Target, a protease inhibitor protein from Cucumis: MAEESAQRKTRWPELVFVNFCTAARIIEKENPDVKAIKILVDSPRIQNFDISRVWVDCNIEERVVKVPSVG

Starting antibody Fv: VH: QVQLVQSGAEVKKPGASVKVSCKASGYTYIAAFIHWVRQAPGQGLEWMGYINFFDGDTSYHQNFKDRVTMTRDTSISTAYMELSRLRSDDTAVYYCARLYYDRELDEWKIIWGQGTTVTVSS VL: DIVMSQSPSSLSASVGDRVTITCKSSQSLYNSGLGENLLAWYQQKPGKSPKLLIYWASNLQSGVPDRFSGSGSGTDFTLTISSLQPEDFATYYCQQMYSGYTFGQGTKLEIK

Folding the sequences together gives this model.
Amino acid sequence: MAEESAQRKTRWPELVFVNFCTAARIIEKENPDVKAIKILVDSPRIQNFDISRVWVDCNIEERVVKVPSVG
Amino acid sequence: QVQLVQSGAEVKKPGASVKVSCKASGYTYIAAFIHWVRQAPGQGLEWMGYINFFDGDTSYHQNFKDRVTMTRDTSISTAYMELSRLRSDDTAVYYCARLYYDRELDEWKIIWGQGTTVTVSS
Amino acid sequence: DIVMSQSPSSLSASVGDRVTITCKSSQSLYNSGLGENLLAWYQQKPGKSPKLLIYWASNLQSGVPDRFSGSGSGTDFTLTISSLQPEDFATYYCQQMYSGYTFGQGTKLEIK
């Protein structure tokens, strides 16, 4: 496979307003090296950078409300 | 690029249902929201709801939620809006619209169908 | 349900005029996750589908002339046309994209 020659996707602006379950499935399919983690927008979280993590900021209806990004 | 082609004009009697189709061409990206918006003669735009094309998630405006059903058929890239128990004040042009993110331009875009005239008369 | 109110309902103006249209929402449209106010402006000519001019209060759509601009935050928003052109006579709508997608009632811009 040629995955070593291609840069992994790190941002998903197109997933804003999508429900979490669909967004997470797409994120993990398009970048198999990350885990999509649901979090309520504006809630506290660990501040370090983690290349294997995508915070998926959702509202209380579980819709994405911030651009999901690796970090 | 993506175009939206809607089904043709409909004439209905009060109490009937109408189902309007909206076919998207060429683009298969999964975060596509298909909105339905209507406009009665001489009136403003009225948002009815949307369907997320890939997962079928829907959101309806409260004024329509008892009478509207939005569906899609991914195999033919087509979204549908069905409005039941039609009244004369449902006479309008019905638009579908696709809200999506253009990665090359780094901007949100909306593409409108041409509109479908539905006339409800006895 | 978020109610959108536009002002004025109609406006007469001449080519070259500066035109201002306002839109007020019944609650804040600010999305803290995006850092954006979720309001759009549309132009519609008779017999045509609406055309997006501005998304998220101030982001000018590519291909839209820079005489159009949007401003405002929270509940109060403004569309400005800096020097009116003959092709700008149309009806203008605001739309909130915060919760639901409701439109203002429209502002008809007519030639004086």

HC and LC mark the antibody's heavy and light chains; residues without a prefix are the target's. Numbering is sequential along each chain. The site combines a hydrophobic loop (V16, F17, V18), helical residues (P13, E14, T22, I26) and R63 on a strand.

All structures and outcomes here are computed, and none has been tested experimentally. The baseline is the best design so far.

## Step 1: HC 29 and 101

Problem: What happens with HC Y to A at position 29 and HC Y to P at position 101?

Solution: The variant ranks far lower, with no reliable placement on the target. HC Y101 lies against P13 and E14, whereas HC Y29 has no steady contact. Proline may cost that packing and distort the loop, though neither mutation is tested alone.

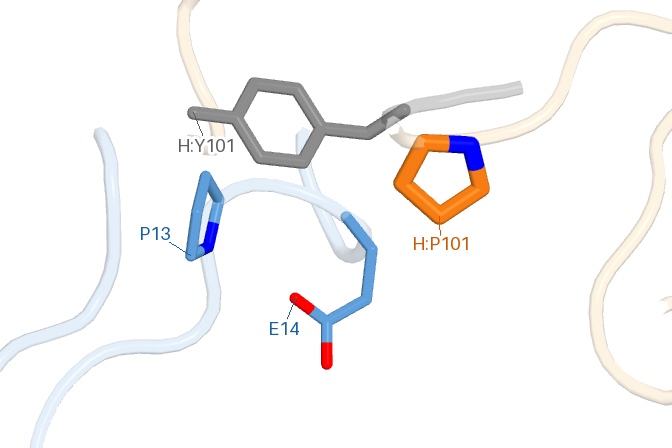
HC Y to P at position 101, overlaid on the baseline pose near P13 and E14, with the old side chain gray, the new orange and target residues blue. Throughout, dashed lines are the polar contacts of just the one model drawn; the text counts only contacts that most of the models share.

## Step 2: HC 52

Problem: How does HC N to F at position 52 fare?

Solution: It is predicted to bind far more tightly and becomes the baseline. Asparagine only grazes V18, while phenylalanine rests against V18 and T22, probably burying more nonpolar surface. Elsewhere, HC Y29 gains a hydrogen bond to E30, and HC I30 leaves I26.

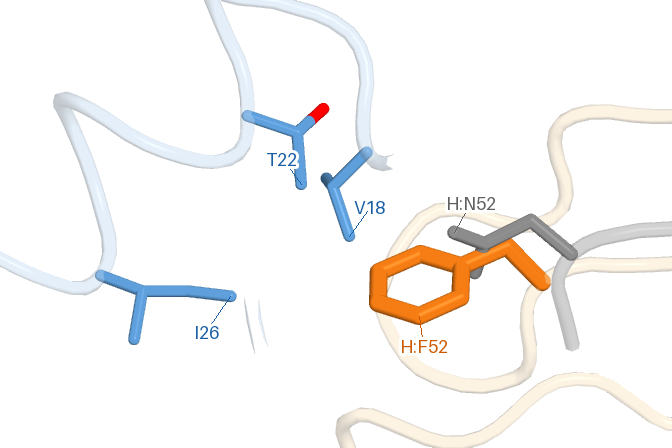
HC N to F at position 52, beside V18, T22 and I26.

## Step 3: HC 52 and 57

Problem: What about HC F to Y at position 52 with HC D to E at position 57?

Solution: By the model, this pair is far less likely to bind, and its pose is uncertain. The added hydroxyl may disturb packing against V18 and T22, or the longer acid may misalign the salt bridge from HC 57 to R63.

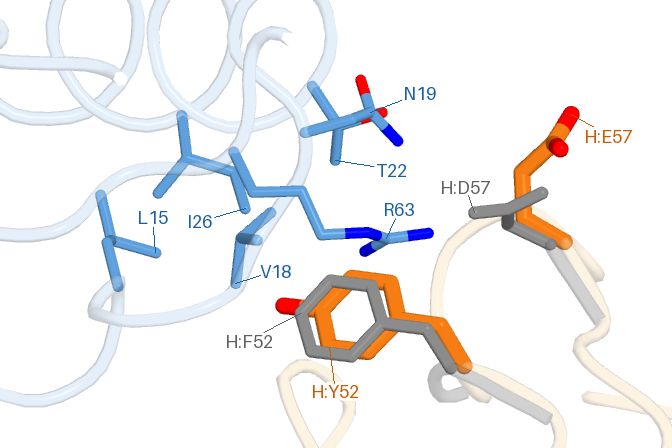
HC F to Y at position 52 and D to E at position 57, overlaid on the baseline pose near V18, T22 and R63.

## Step 4: HC 54 and LC 33

Problem: What follows from HC F to H at position 54 and LC G to K at position 33?

Solution: Predicted binding is far worse, and no dependable pose emerges. Histidine brings polarity where HC F54 covers T22 and I26, and lysine may not fit where LC G33 skims V41, V65 and K66. Either could be responsible.

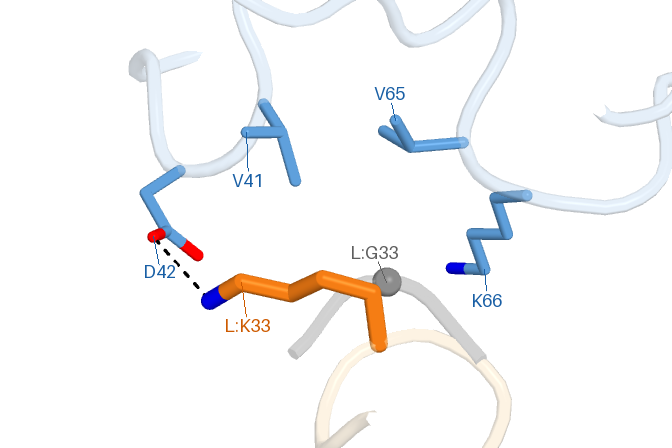
LC G to K at position 33, near V41, V65 and K66.

## Step 5: HC 29 and 54

Problem: How do HC Y to S at position 29 and HC F to V at position 54 fare?

Solution: The pair ranks higher, and both are kept. Serine gives up tyrosine's contacts with E14 and E30, and valine only brushes T22, R25 and I26, where the ring packed. HC A31 now meets E14, but the contacts do not clearly explain the gain.

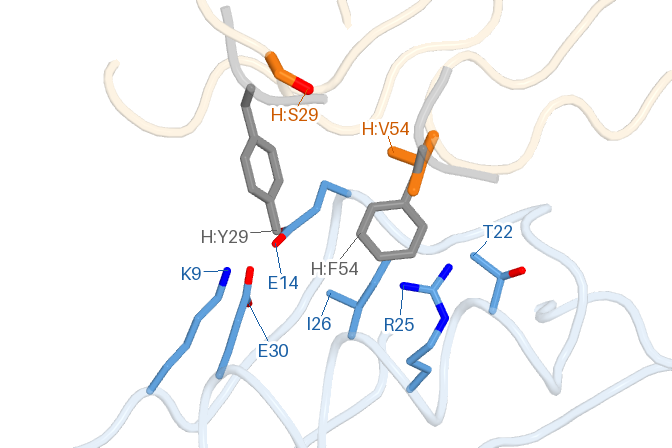
HC Y to S at position 29 and F to V at position 54, with E14, T22, I26 and E30.

## Step 6: HC 31

Problem: What does HC A to V at position 31 do?

Solution: Predicted binding is tighter, so valine joins the baseline. Both side chains sit against E14; the larger one may cover more of glutamate's carbon chain.

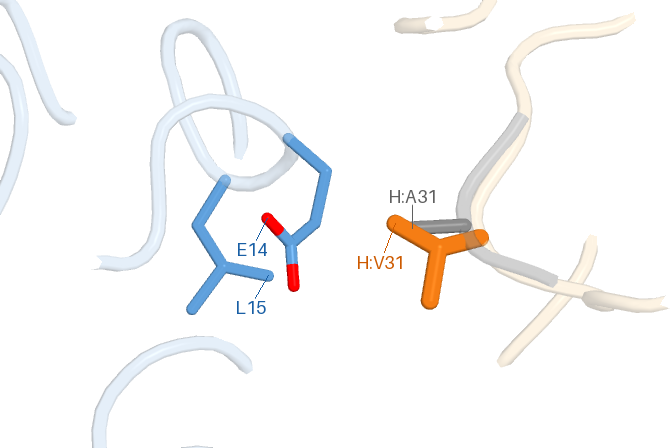
HC A to V at position 31, beside E14 and L15.

## Step 7: HC 57 and 108

Problem: What about HC D to L at position 57 with HC W to M at position 108?

Solution: This variant is predicted to bind more weakly. Leucine cannot keep aspartate's hydrogen bond to N19 or salt bridge to R63, and methionine loses tryptophan's packing against E14 and F17. Both losses plausibly contribute.

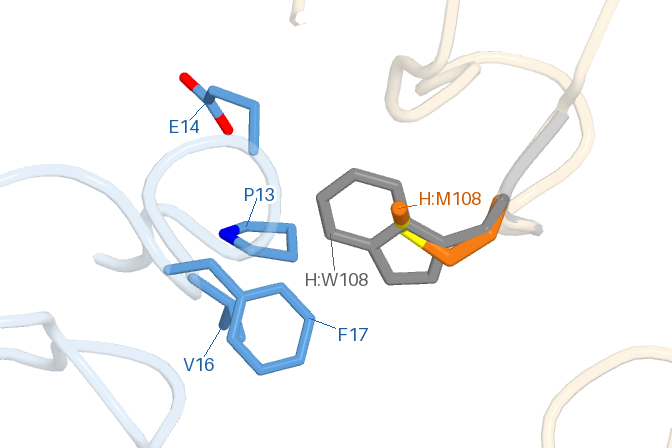
HC W to M at position 108, near E14 and F17.

## Step 8: HC 55

Problem: Where does HC D to Y at position 55 rank?

Solution: It ranks far lower. Aspartate hydrogen-bonds to N19 and T22; tyrosine instead lies along T22, R25 and I26. HC F52 reaches I26, but HC D57 loses its salt bridge to R63. Extra packing apparently cannot replace this polar network.

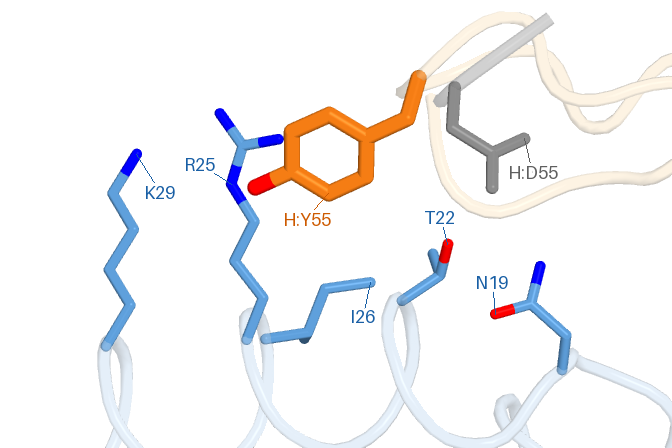
HC D to Y at position 55, with N19, T22, R25 and I26.

## Step 9: HC 101 and LC 33

Problem: What happens with HC Y to G at position 101 and LC G to F at position 33?

Solution: The model finds binding far less likely and settles on no pose. Glycine removes the ring that covers P13 and E14, while phenylalanine may crowd V41, V65 and K66. Their effects cannot be separated.

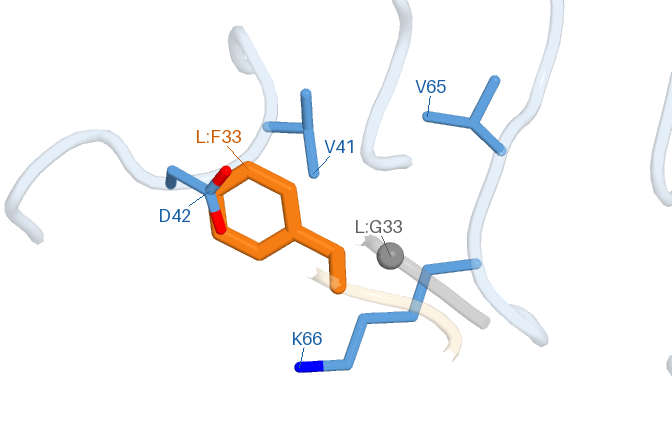
LC G to F at position 33, overlaid on the baseline pose near V41, V65 and K66.

## Step 10: HC 52 and 100

Problem: What do HC F to L at position 52 and HC Y to F at position 100 do?

Solution: The ranking is about the same, and the baseline stays. Leucine keeps the V18 contact but not T22, suggesting that nonpolar cover for V18 matters more than a ring. Neither residue at HC 100 steadily touches the target.

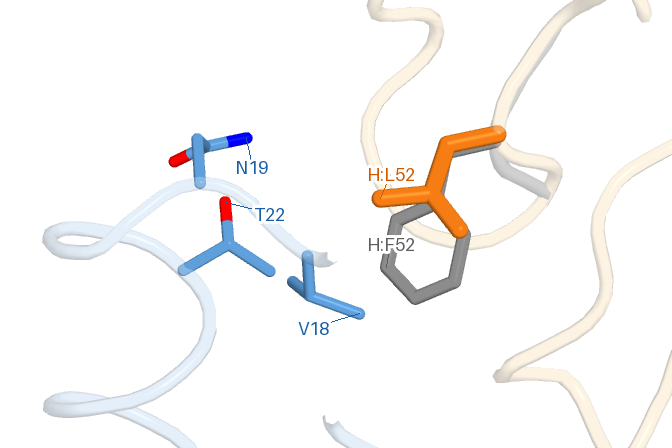
HC F to L at position 52, beside V18 and T22.

## Step 11: HC 99 and LC 31

Problem: What about HC L to F at position 99 with LC N to L at position 31?

Solution: The pair is predicted to bind better and is carried forward. Phenylalanine reaches F17 where HC L99 has no steady contact, and LC L31 settles against V65, which asparagine only grazes. HC W108 gains V16 as LC L34 leaves F17. Broader hydrophobic contact probably helps, though neither mutation can take sole credit.

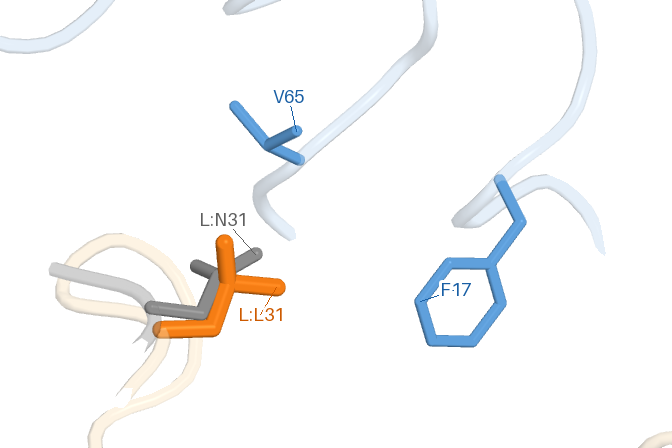
LC N to L at position 31, with F17 and V65.

## Step 12: HC 103

Problem: How does HC R to S at position 103 fare?

Solution: Predicted binding is essentially unchanged, so arginine stays. Serine loses a salt bridge to E14 and a hydrogen bond to the R11 backbone, but also removes a positive charge near K9. These effects may cancel.

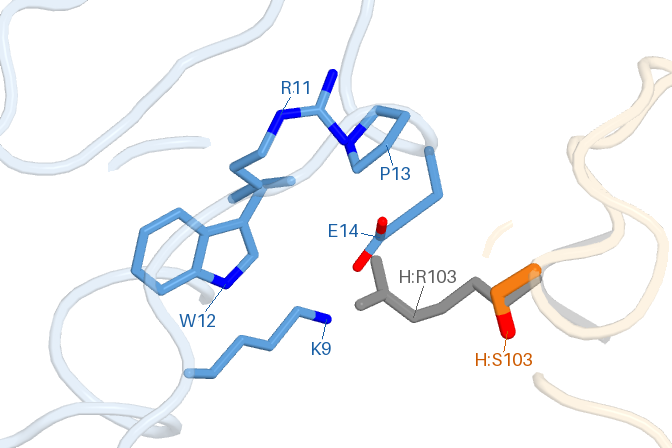
HC R to S at position 103, near K9, R11 and E14.

## Step 13: HC 99 and 103

Problem: What if HC F to M at position 99 accompanies HC R to S at position 103?

Solution: The variant ranks about level and is not kept. Serine again loses arginine's contacts, and methionine scarcely reaches F17, while LC L34 gains K66. The ring at HC 99 therefore seems dispensable here.

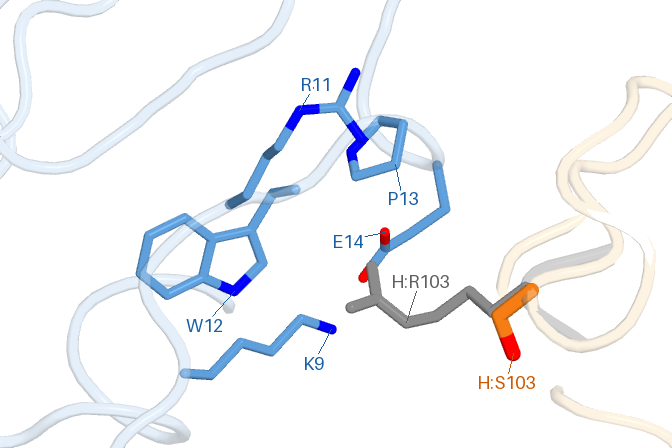
HC R to S at position 103, with K9, R11 and E14.

## Step 14: HC 31

Problem: What follows from HC V to R at position 31?

Solution: By the model, binding is about as likely, and valine remains. Arginine replaces packing against E14 with salt bridges to E14 and E30. Its closeness to K9, and lost T22 packing by HC F52 and HC V54, may offset them.

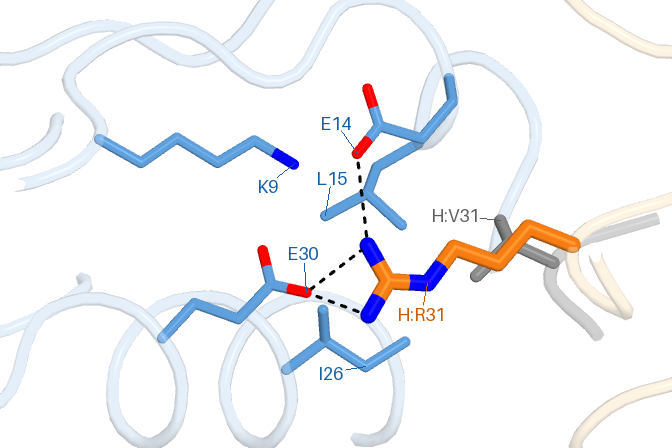
HC V to R at position 31, among K9, E14 and E30.

## Step 15: HC 31

Problem: What does HC V to A at position 31 do?

Solution: Alanine is predicted to bind worse, consistent with step 6. It still touches E14, but HC V54 loses its packing against T22. A larger side chain may help seat the heavy chain.

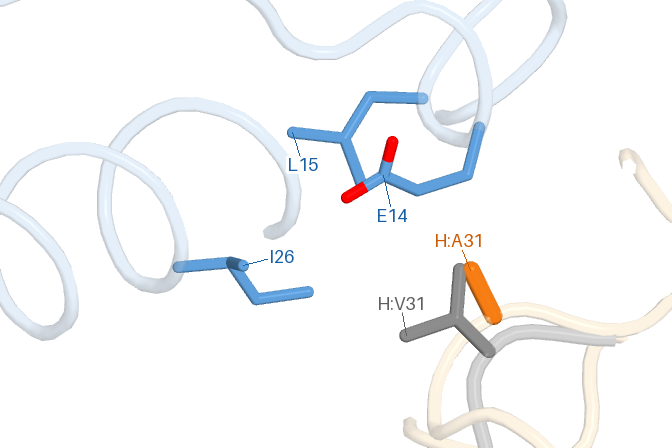
HC V to A at position 31, near E14, L15 and I26.

## Step 16: HC 33 and LC 36

Problem: How do HC F to Y at position 33 and LC E to K at position 36 fare?

Solution: Together they rank far lower. HC F33 covers F17 and V18; tyrosine keeps the F17 packing and hydrogen-bonds to the backbone of V16, F17 and V18. However, HC F52 loses T22 and HC W108 loses V16. The hydroxyl may shift the fit, or the charge reversal at LC 36 may matter despite no steady contact before or after.

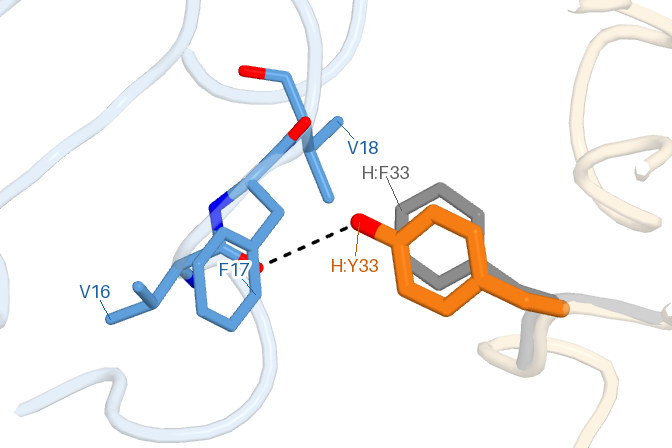
HC F to Y at position 33, beside V16, F17 and V18.

## What the predictions favor

The best design, from step 11, ranks far above the start and has a confidently predicted interface. It carries HC S29, HC V31, HC F52, HC V54, HC F99 and LC L31.

Its sequence: VH: QVQLVQSGAEVKKPGASVKVSCKASGYTSIVAFIHWVRQAPGQGLEWMGYIFFVDGDTSYHQNFKDRVTMTRDTSISTAYMELSRLRSDDTAVYYCARFYYDRELDEWKIIWGQGTTVTVSS VL: DIVMSQSPSSLSASVGDRVTITCKSSQSLYLSGLGENLLAWYQQKPGKSPKLLIYWASNLQSGVPDRFSGSGSGTDFTLTISSLQPEDFATYYCQQMYSGYTFGQGTKLEIK

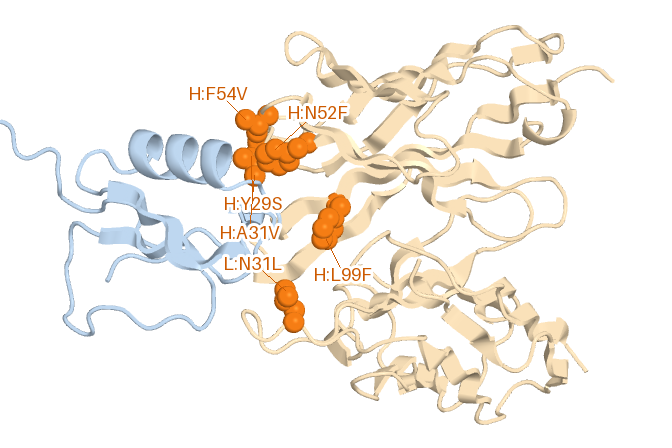
The whole complex, with the target pale blue, the binder pale orange and side chains that differ from the start as orange spheres.

The predictions favor nonpolar cover for V16, F17 and V18, supplied by HC F33, HC W108, LC L34, LC L38, LC W56 and phenylalanine or leucine at HC 52. Around this core, they favor something larger than alanine at HC 31 against E14, and short acids at HC 55 and HC 57 for N19, T22 and R63. Paired mutations also point, less certainly, to tyrosine at HC 101, leucine at LC 31 and glycine at LC 33.

They disfavor trading the polar network for hydrophobic bulk, and possibly adding hydroxyls to the rings at HC 33 and HC 52. Salt bridges to E14, with K9 close by, bring no clear predicted gain.